The surface that this nanobody covers is a mixed one: a greasy groove between helices and a strand, edged by positively charged side chains. It belongs to the addiction module toxin RelE from unclassified Xanthomonadales. Every structure and every effect described here is computed by a model, not measured in a laboratory.

Target sequence, RelE: MRRLNLSRSAEKSLRRVPQKPQKQLAEKLLQLSIDPRPADSIKLADSDYFRVRVADYRIVYAFSTTTVEVLLVDHRDQVYRRLPR

Starting nanobody sequence: QVQLQESGGGLVQPGGSLRLSCAASGDTSRIAAVGWYRQAPGHQRELVAVKYRVLPPIYTESVKGRFTISRDNARKMVYLQMNSLKPEDTAVYYCNARVFKGATSDRGFEDYWGQGTQVTVSS

Predicted structure:
Amino acid sequence: MRRLNLSRSAEKSLRRVPQKPQKQLAEKLLQLSIDPRPADSIKLADSDYFRVRVADYRIVYAFSTTTVEVLLVDHRDQVYRRLPR
Amino acid sequence: QVQLQESGGGLVQPGGSLRLSCAASGDTSRIAAVGWYRQAPGHQRELVAVKYRVLPPIYTESVKGRFTISRDNARKMVYLQMNSLKPEDTAVYYCNARVFKGATSDRGFEDYWGQGTQVTVSS
């Protein structure tokens, strides 16, 4: 099981998520810690980042052999979309 | 720096309960997650439970429904309530804090560990 590292940006976004989808996001994050490349994951072009969808939200992350680095949690509303460099 | 001190370990019969405590001191303002890990003789240290600031607790499958992690921010305490204990829960239990490296850094973490407390489940 890989360790989850939540960025400050991901944390801030998660604080604003309603309780039910927040539980769904938490369950998906646990799955990623076990298998960071589920069938529904998409590698983002020209990057080492991956994306999965959970309800109306997206998780952007990277991983190593020991960690899953959660960079962003976005609502599909484009206002909150950000990727670190 | 964060310092962690565990307590509450001991010998207990199968089916019994224990409550582990972890006192945190030092610069606790940057703690991103707190957790409990355990290590049995001949095994690698494994996750038991973790509490992030904004997520429900995450538990390893073998303890789900039996163990509960909680945090008292005012007292700077982390707890692990362990119910329905089994011989396979026998291990040294370590408190962990995962800390953001800087006040403004979006990434980068350091781990701090306690010294461990022994839990033995035996008849």

Residues are numbered sequentially along each chain, not by an antibody scheme. In the starting pose, the binder's CDR2 lies over the groove. Its Leu55 sits among the target's Leu6, Leu14, Ala26 and Leu29, while its Arg53 forms a salt bridge with the target's Glu11. CDR3 runs along the charged edge, where the binder's Asp111 pairs with the target's Arg3 and several backbone groups hydrogen-bond to the target's Arg8. Each step below is compared with the current lead, the best design so far.

The first step combines R53H/L55I/F109M, two mutations in CDR2 and one in CDR3. It ranks far lower than the starting design, which remains the current lead. Arg53 had its salt bridge with Glu11, Leu55 its place in the groove, and Phe109 a contact with the target's Asn5. The model no longer places the variant reliably, so no new contacts can be read. Histidine is shorter than arginine and often uncharged, which may weaken the pairing with Glu11, but the three effects cannot be separated.

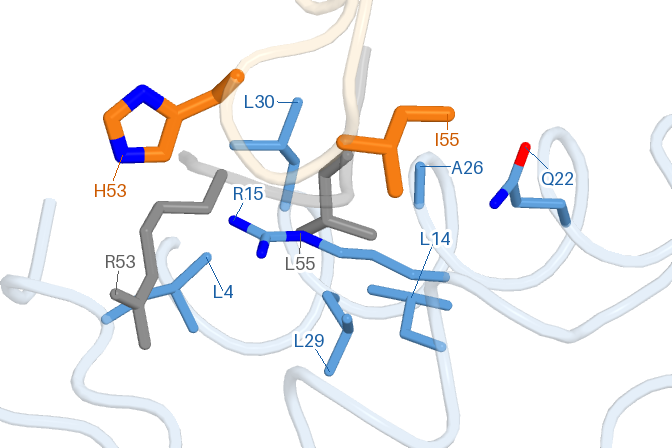
L55I and R53H beside the target's Leu14, Ala26 and Leu29, with the old side chain in gray, the new one in orange and the target's residues in blue. Each close-up shows one of several predicted models, with close polar atoms joined by dashes; the text goes by what most predictions agree on, which may be fewer bonds.

Next come T104I/S105G, neighbors in CDR3. Together they are predicted to be damaging, and neither is kept. Residue 104 merely lies near the target's Arg8 before and after. At 105 a backbone hydrogen bond to Arg8 disappears, as do Gly102's backbone bond to Arg8 and the bond from Asp106's side chain to Arg8's backbone. Glycine's extra flexibility may loosen this loop.

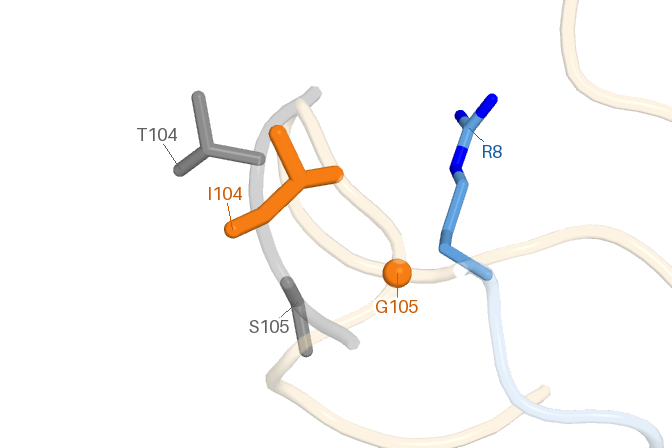
S105G and T104I near the target's Arg8.

The third step, R98M/F100S/A103M, also falls in CDR3. It is predicted to be tolerated, with no clear gain or loss, and the current lead stays unchanged. Met98 keeps contact with Asn5 but gives up Arg98's hydrogen bond there, along with its position against the similarly charged Arg3. Ser100 and Met103 lose their predecessors' contacts with Arg8. In exchange, the binder's Arg107 reaches the target's Tyr49 and Glu69, and Gly108 gains a backbone hydrogen bond to Asn5. These gains may offset the losses.

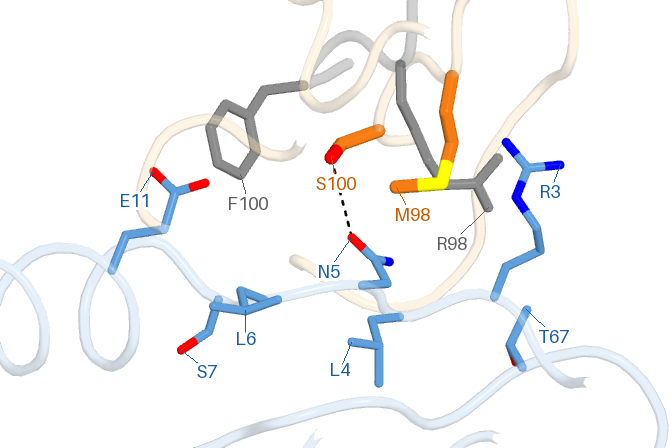
R98M and F100S near the target's Arg3, Asn5 and Ser7.

A32Y, a single mutation in CDR1, ranks far lower and is dropped. Ala32 sits close to the target's Glu11 without a firm contact. With tyrosine there, the modelled interface is no longer reliable. The likeliest reason is size: the new side chain is much larger than the methyl group it replaces.

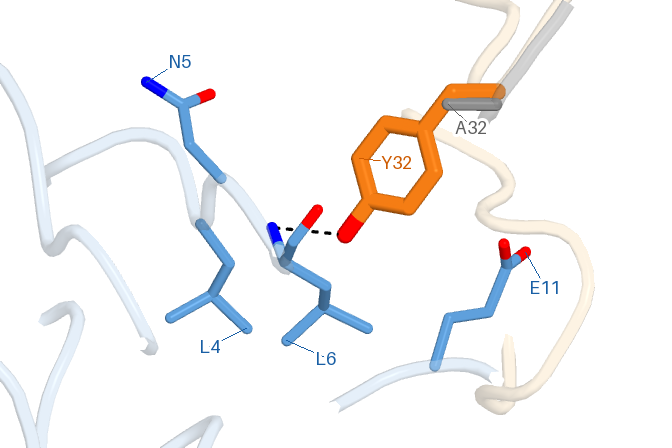
A32Y near the target's Leu4, Leu6 and Glu11.

Y52Q/S105L/F109W changes one CDR2 residue and two in CDR3, and is expected to reduce affinity severely. The current lead is still the starting design. There, Tyr52's side chain hydrogen-bonds to the backbone of the target's Leu4 while its ring covers Leu4 and Leu6. Glutamine has no ring to cover these leucines, which may contribute. The changes at 105 and 109 could matter as much, and the uncertain pose does not settle it.

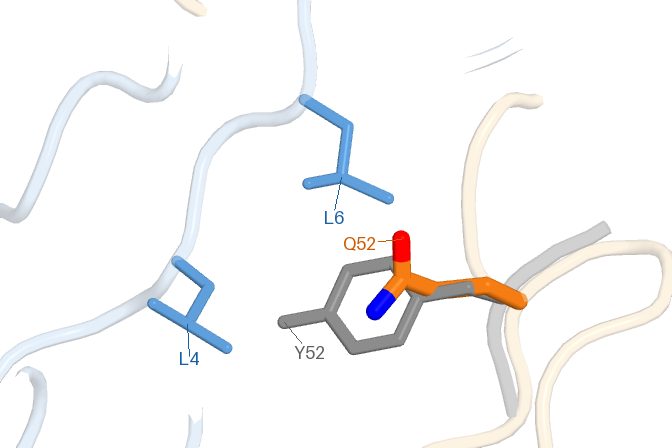
Y52Q, laid onto the earlier design's pose, beside the target's Leu4 and Leu6.

D111L stands alone in CDR3, and it is predicted to be highly damaging, so Asp111 stays. The aspartate forms a salt bridge with the target's Arg3. Leucine has no charge and cannot replace that pairing, a plausible reason why the model loses confidence in the whole arrangement.

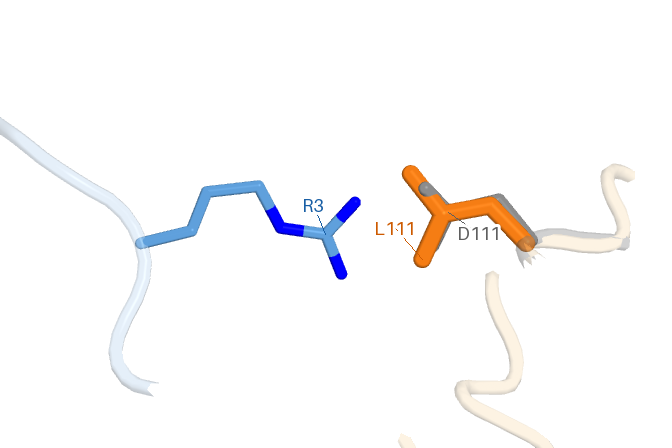
D111L, laid onto the earlier design's pose, beside the target's Arg3.

N96W, another lone CDR3 mutation, ranks far lower too and is not carried forward. Asn96 makes no lasting contact with the target in the current lead, so no lost interaction explains the fall. Tryptophan's bulk may instead disturb the loop around it, but the unreliable pose leaves that open.

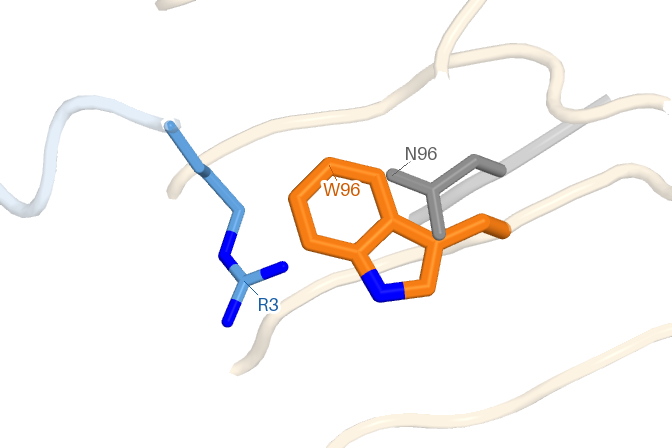
N96W near the target's Arg3.

L55I tests the CDR2 groove residue by itself. It ranks higher, and the design carrying Ile55 becomes the current lead. Isoleucine still rests on the target's Leu6, Ala26 and Leu29, though the contact with Leu14 is gone; elsewhere, the binder's Phe100 now touches Ser7. The two side chains are equally greasy and differ only in branching, so a better fit of shape is a reasonable guess, but the contact list does not prove it.

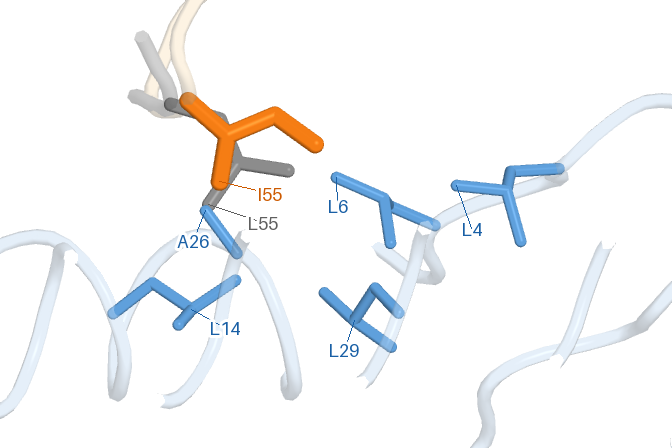
L55I beside the target's Leu6, Leu14, Ala26 and Leu29.

I55Y/T104D returns to the same groove and adds a charge in CDR3. The pair is predicted to be severely damaging, and Ile55 and Thr104 both remain. Tyrosine is larger than isoleucine and carries a polar hydroxyl, neither of which obviously suits a pocket lined by Leu6, Ala26 and Leu29. Asp104 would bring a negative charge toward the positive Arg8, so charge alone does not account for the drop.

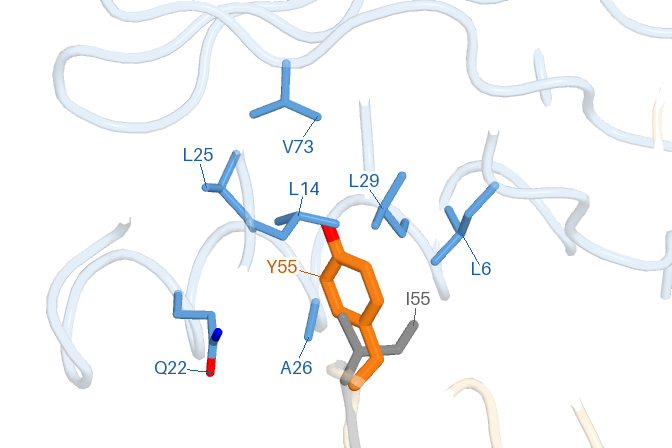
I55Y, laid onto the earlier design's pose, beside the target's Leu6, Ala26 and Leu29.

D106A/F109T alters two CDR3 residues and ranks lower than the current lead, which is kept. Asp106's side chain hydrogen-bonds to Ser9, including its backbone, and the residue's own backbone bonds to that of Arg8. Ala106 holds none of these contacts, and its side chain cannot form hydrogen bonds. Thr109 only skirts Asn5, where Phe109 had rested. Either loss could be responsible.

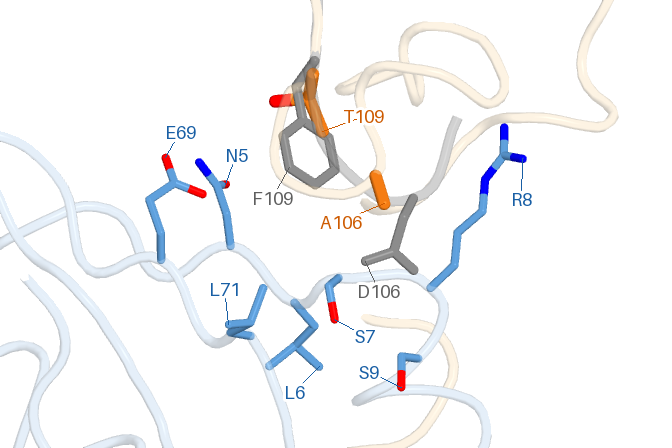
D106A and F109T near the target's Asn5, Arg8 and Ser9.

F109Y is then tried alone. It is predicted to be tolerated, leaving affinity about where it was, and phenylalanine stays in the current lead. Tyr109 still lies against Asn5, and its side chain adds a hydrogen bond to the backbone of Leu6. That extra bond brings no visible benefit; the cost of burying a polar hydroxyl may cancel it.

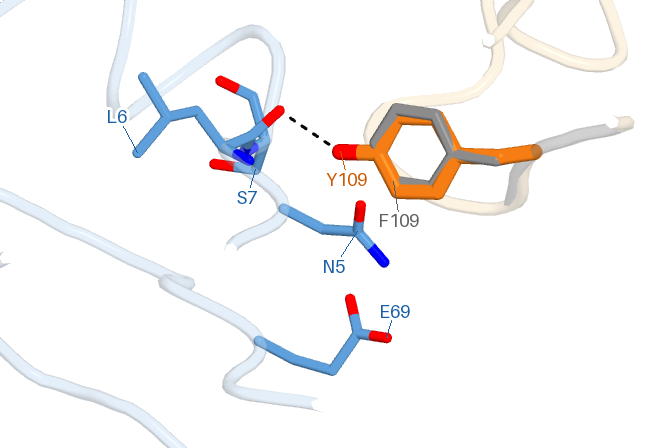
F109Y near the target's Asn5 and Leu6.

V54W/P56M enlarges two CDR2 residues on either side of Ile55. It is expected to reduce affinity drastically, and both originals are retained. Val54 touches the target's Glu11, Leu14 and Arg15 and makes a backbone hydrogen bond to Gln22, while Pro56 lies on Ala26. The added bulk probably does not fit this close contact, but which mutation does the harm is unknown.

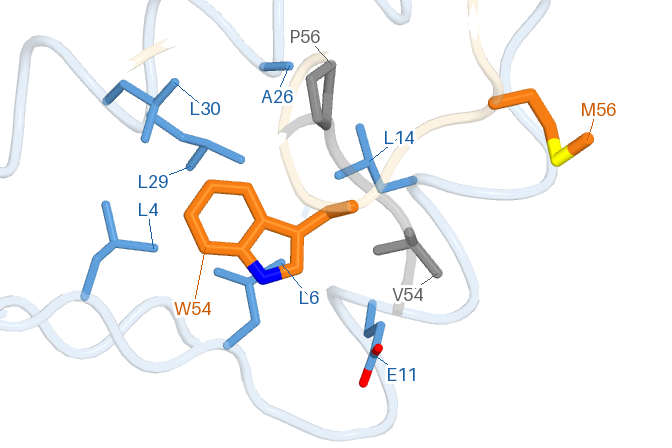
V54W and P56M near the target's Glu11, Leu14 and Ala26.

Y59S/F109L pairs a CDR2 change with one in CDR3. It is predicted to be advantageous, and both mutations enter the current lead. Residue 59 is only close to the target's Met1, as tyrosine or as serine, and Leu109 keeps the contact with Asn5. Arg98 gains a side-chain hydrogen bond to Leu4's backbone while the binder's Leu47 leaves Met1, but the same two shifts accompanied D106A/F109T and F109Y without any improvement. The contacts therefore do not explain the gain.

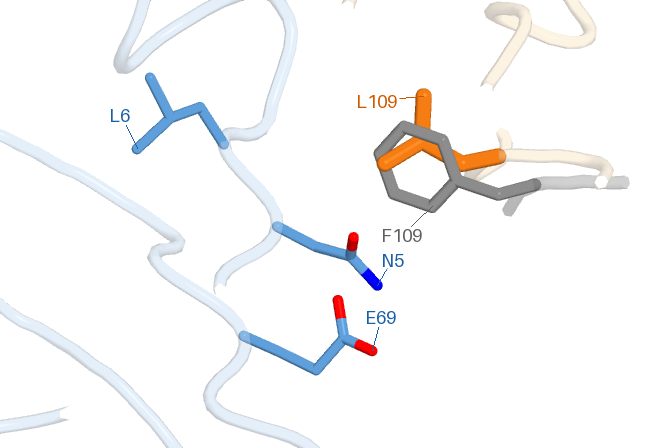
F109L near the target's Asn5, Leu6 and Glu69.

R98Y/D111G changes both CDR3 residues that face the target's Arg3. It ranks far lower, and the current lead stands. Arg98 hydrogen-bonds to Asn5 and to Leu4's backbone, although its charge matches that of nearby Arg3; Asp111 supplies the opposite charge. Glycine removes that salt bridge, which may well be the greater loss given what D111L did, but the part played by Tyr98 is not isolated.

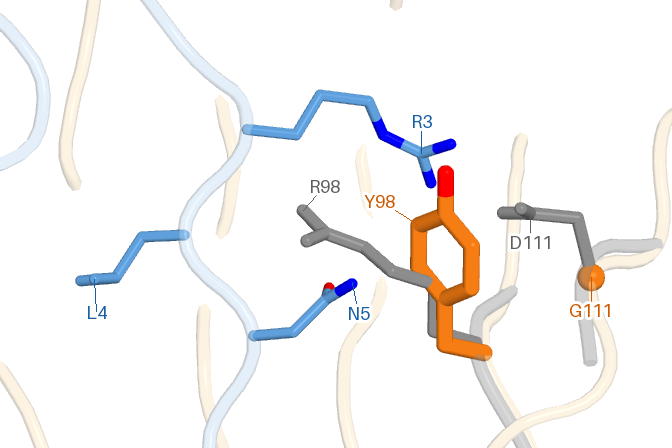
R98Y and D111G, laid onto the earlier design's pose, beside the target's Arg3, Leu4 and Asn5.

R30N is a single mutation in CDR1. It is predicted to be tolerated, about level with the current lead, which does not take it up. Arg30 lies near the target's Arg8, a residue of the same charge. Asn30 forms a hydrogen bond to Arg8 instead, and Ser105 regains its backbone bond to the same residue. Neither addition moves the ranking noticeably.

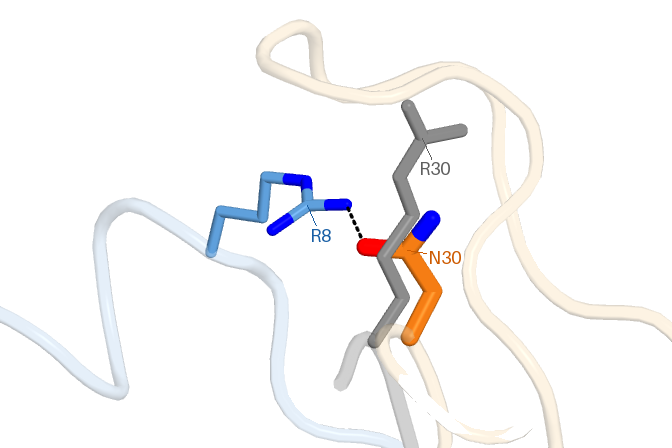
R30N near the target's Arg8.

R30N/R98G/L109F brings Asn30 back, shortens residue 98 to glycine and restores Phe109. The combination is expected to enhance affinity and becomes the current lead. Gly98 abandons the hydrogen bonds to Asn5 and Leu4's backbone, but it also takes a positive charge away from Arg3, which may help. The binder's Leu47 now rests on Met1 and Arg3, and Val50 on Arg3. Other contacts are lost, including Tyr37's hydrogen bond to Arg3. R30N alone was neutral, yet the credit still cannot be divided with certainty.

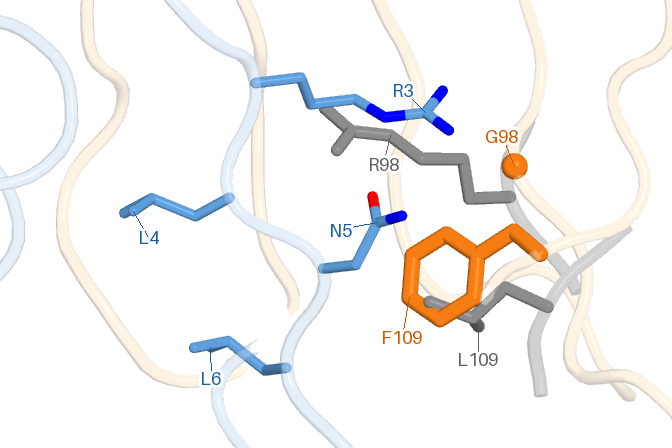
R98G and L109F near the target's Arg3, Leu4 and Asn5.

R107W/D111G, both in CDR3, ranks lower, so Arg107 and Asp111 are kept. Arg107 forms a salt bridge with the target's Asp48; Trp107 lies against Leu71 instead. Gly111 again leaves Arg3 without its partner. Two opposite-charge pairings vanish together, a likely reason for the decline, although their shares are unknown.

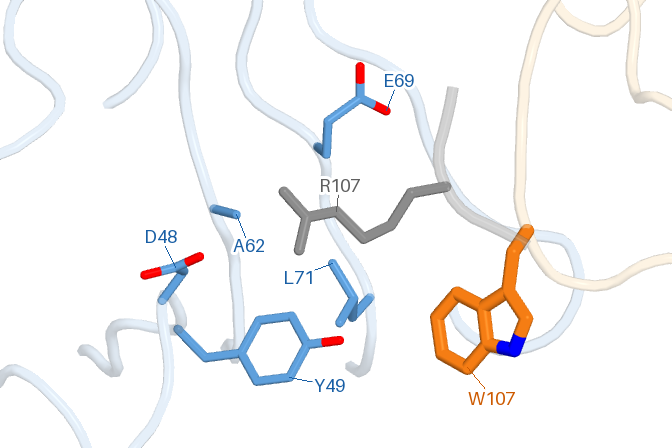
R107W near the target's Asp48, Glu69 and Leu71.

I55M/N96D/G102Y spans the groove and the charged edge. It is predicted to be damaging, and none of it is adopted. On paper the contacts look good: Met55 adds Leu4 to its neighbors, Asp96 turns a hydrogen bond with Arg3 into a salt bridge, and Tyr102 keeps the backbone bond to Arg8. However, Arg107 loses its salt bridge with Asp48, which may contribute. More local contacts do not guarantee a better ranking.

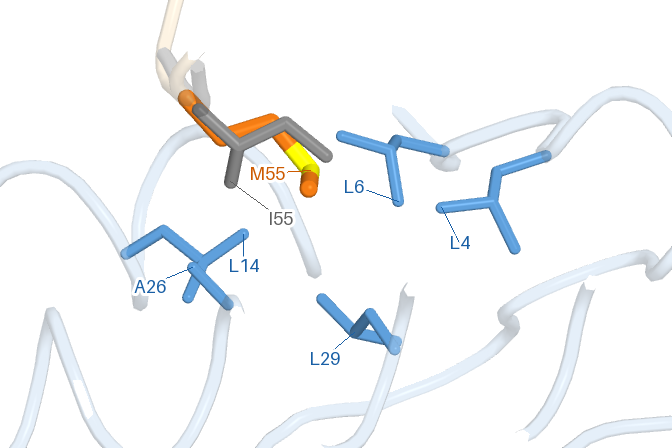
I55M beside the target's Leu4, Leu6, Ala26 and Leu29.

The best design is therefore the one reached with R30N/R98G/L109F. It differs from the start by R30N, L55I, Y59S and R98G, and ranks far higher.

Final nanobody sequence: QVQLQESGGGLVQPGGSLRLSCAASGDTSNIAAVGWYRQAPGHQRELVAVKYRVIPPISTESVKGRFTISRDNARKMVYLQMNSLKPEDTAVYYCNAGVFKGATSDRGFEDYWGQGTQVTVSS

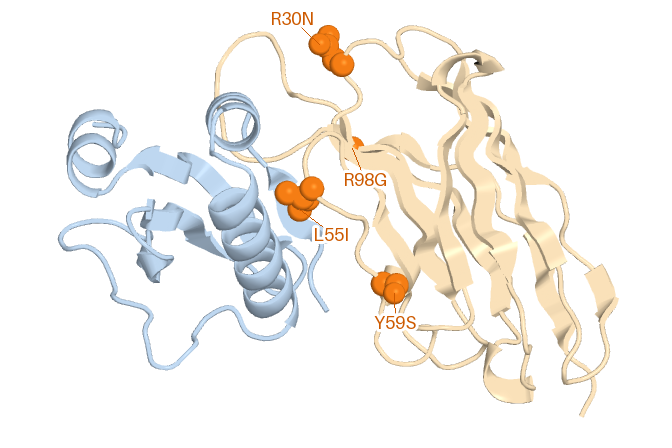
The whole final complex, with the target in pale blue, the binder in pale orange and the side chains that differ from the start as orange spheres.

For this face of RelE, the predictions favor a compact, greasy CDR2 set against a CDR3 that answers charge with charge. At 55, isoleucine does better than leucine in a direct test, while tyrosine and methionine appear only in combinations that fall. Val54 and Pro56 seem best left small, though they were enlarged only together. The clearest polar requirement is an acid at 111 to pair with Arg3: leucine alone is severely damaging, and both combinations with glycine also drop. Arg107 opposite Asp48 and Asp106 beside Ser9 look worth keeping, with less certainty. Near Arg3, position 98 does not need a positive charge, since glycine is part of the best design. Position 109 accepts phenylalanine, leucine or tyrosine against Asn5. Asparagine at 30 is tolerated and can reach Arg8. What the predictions disfavor most plainly is bulk at 32 and 96, where a single large aromatic residue is enough to upset the modelled complex.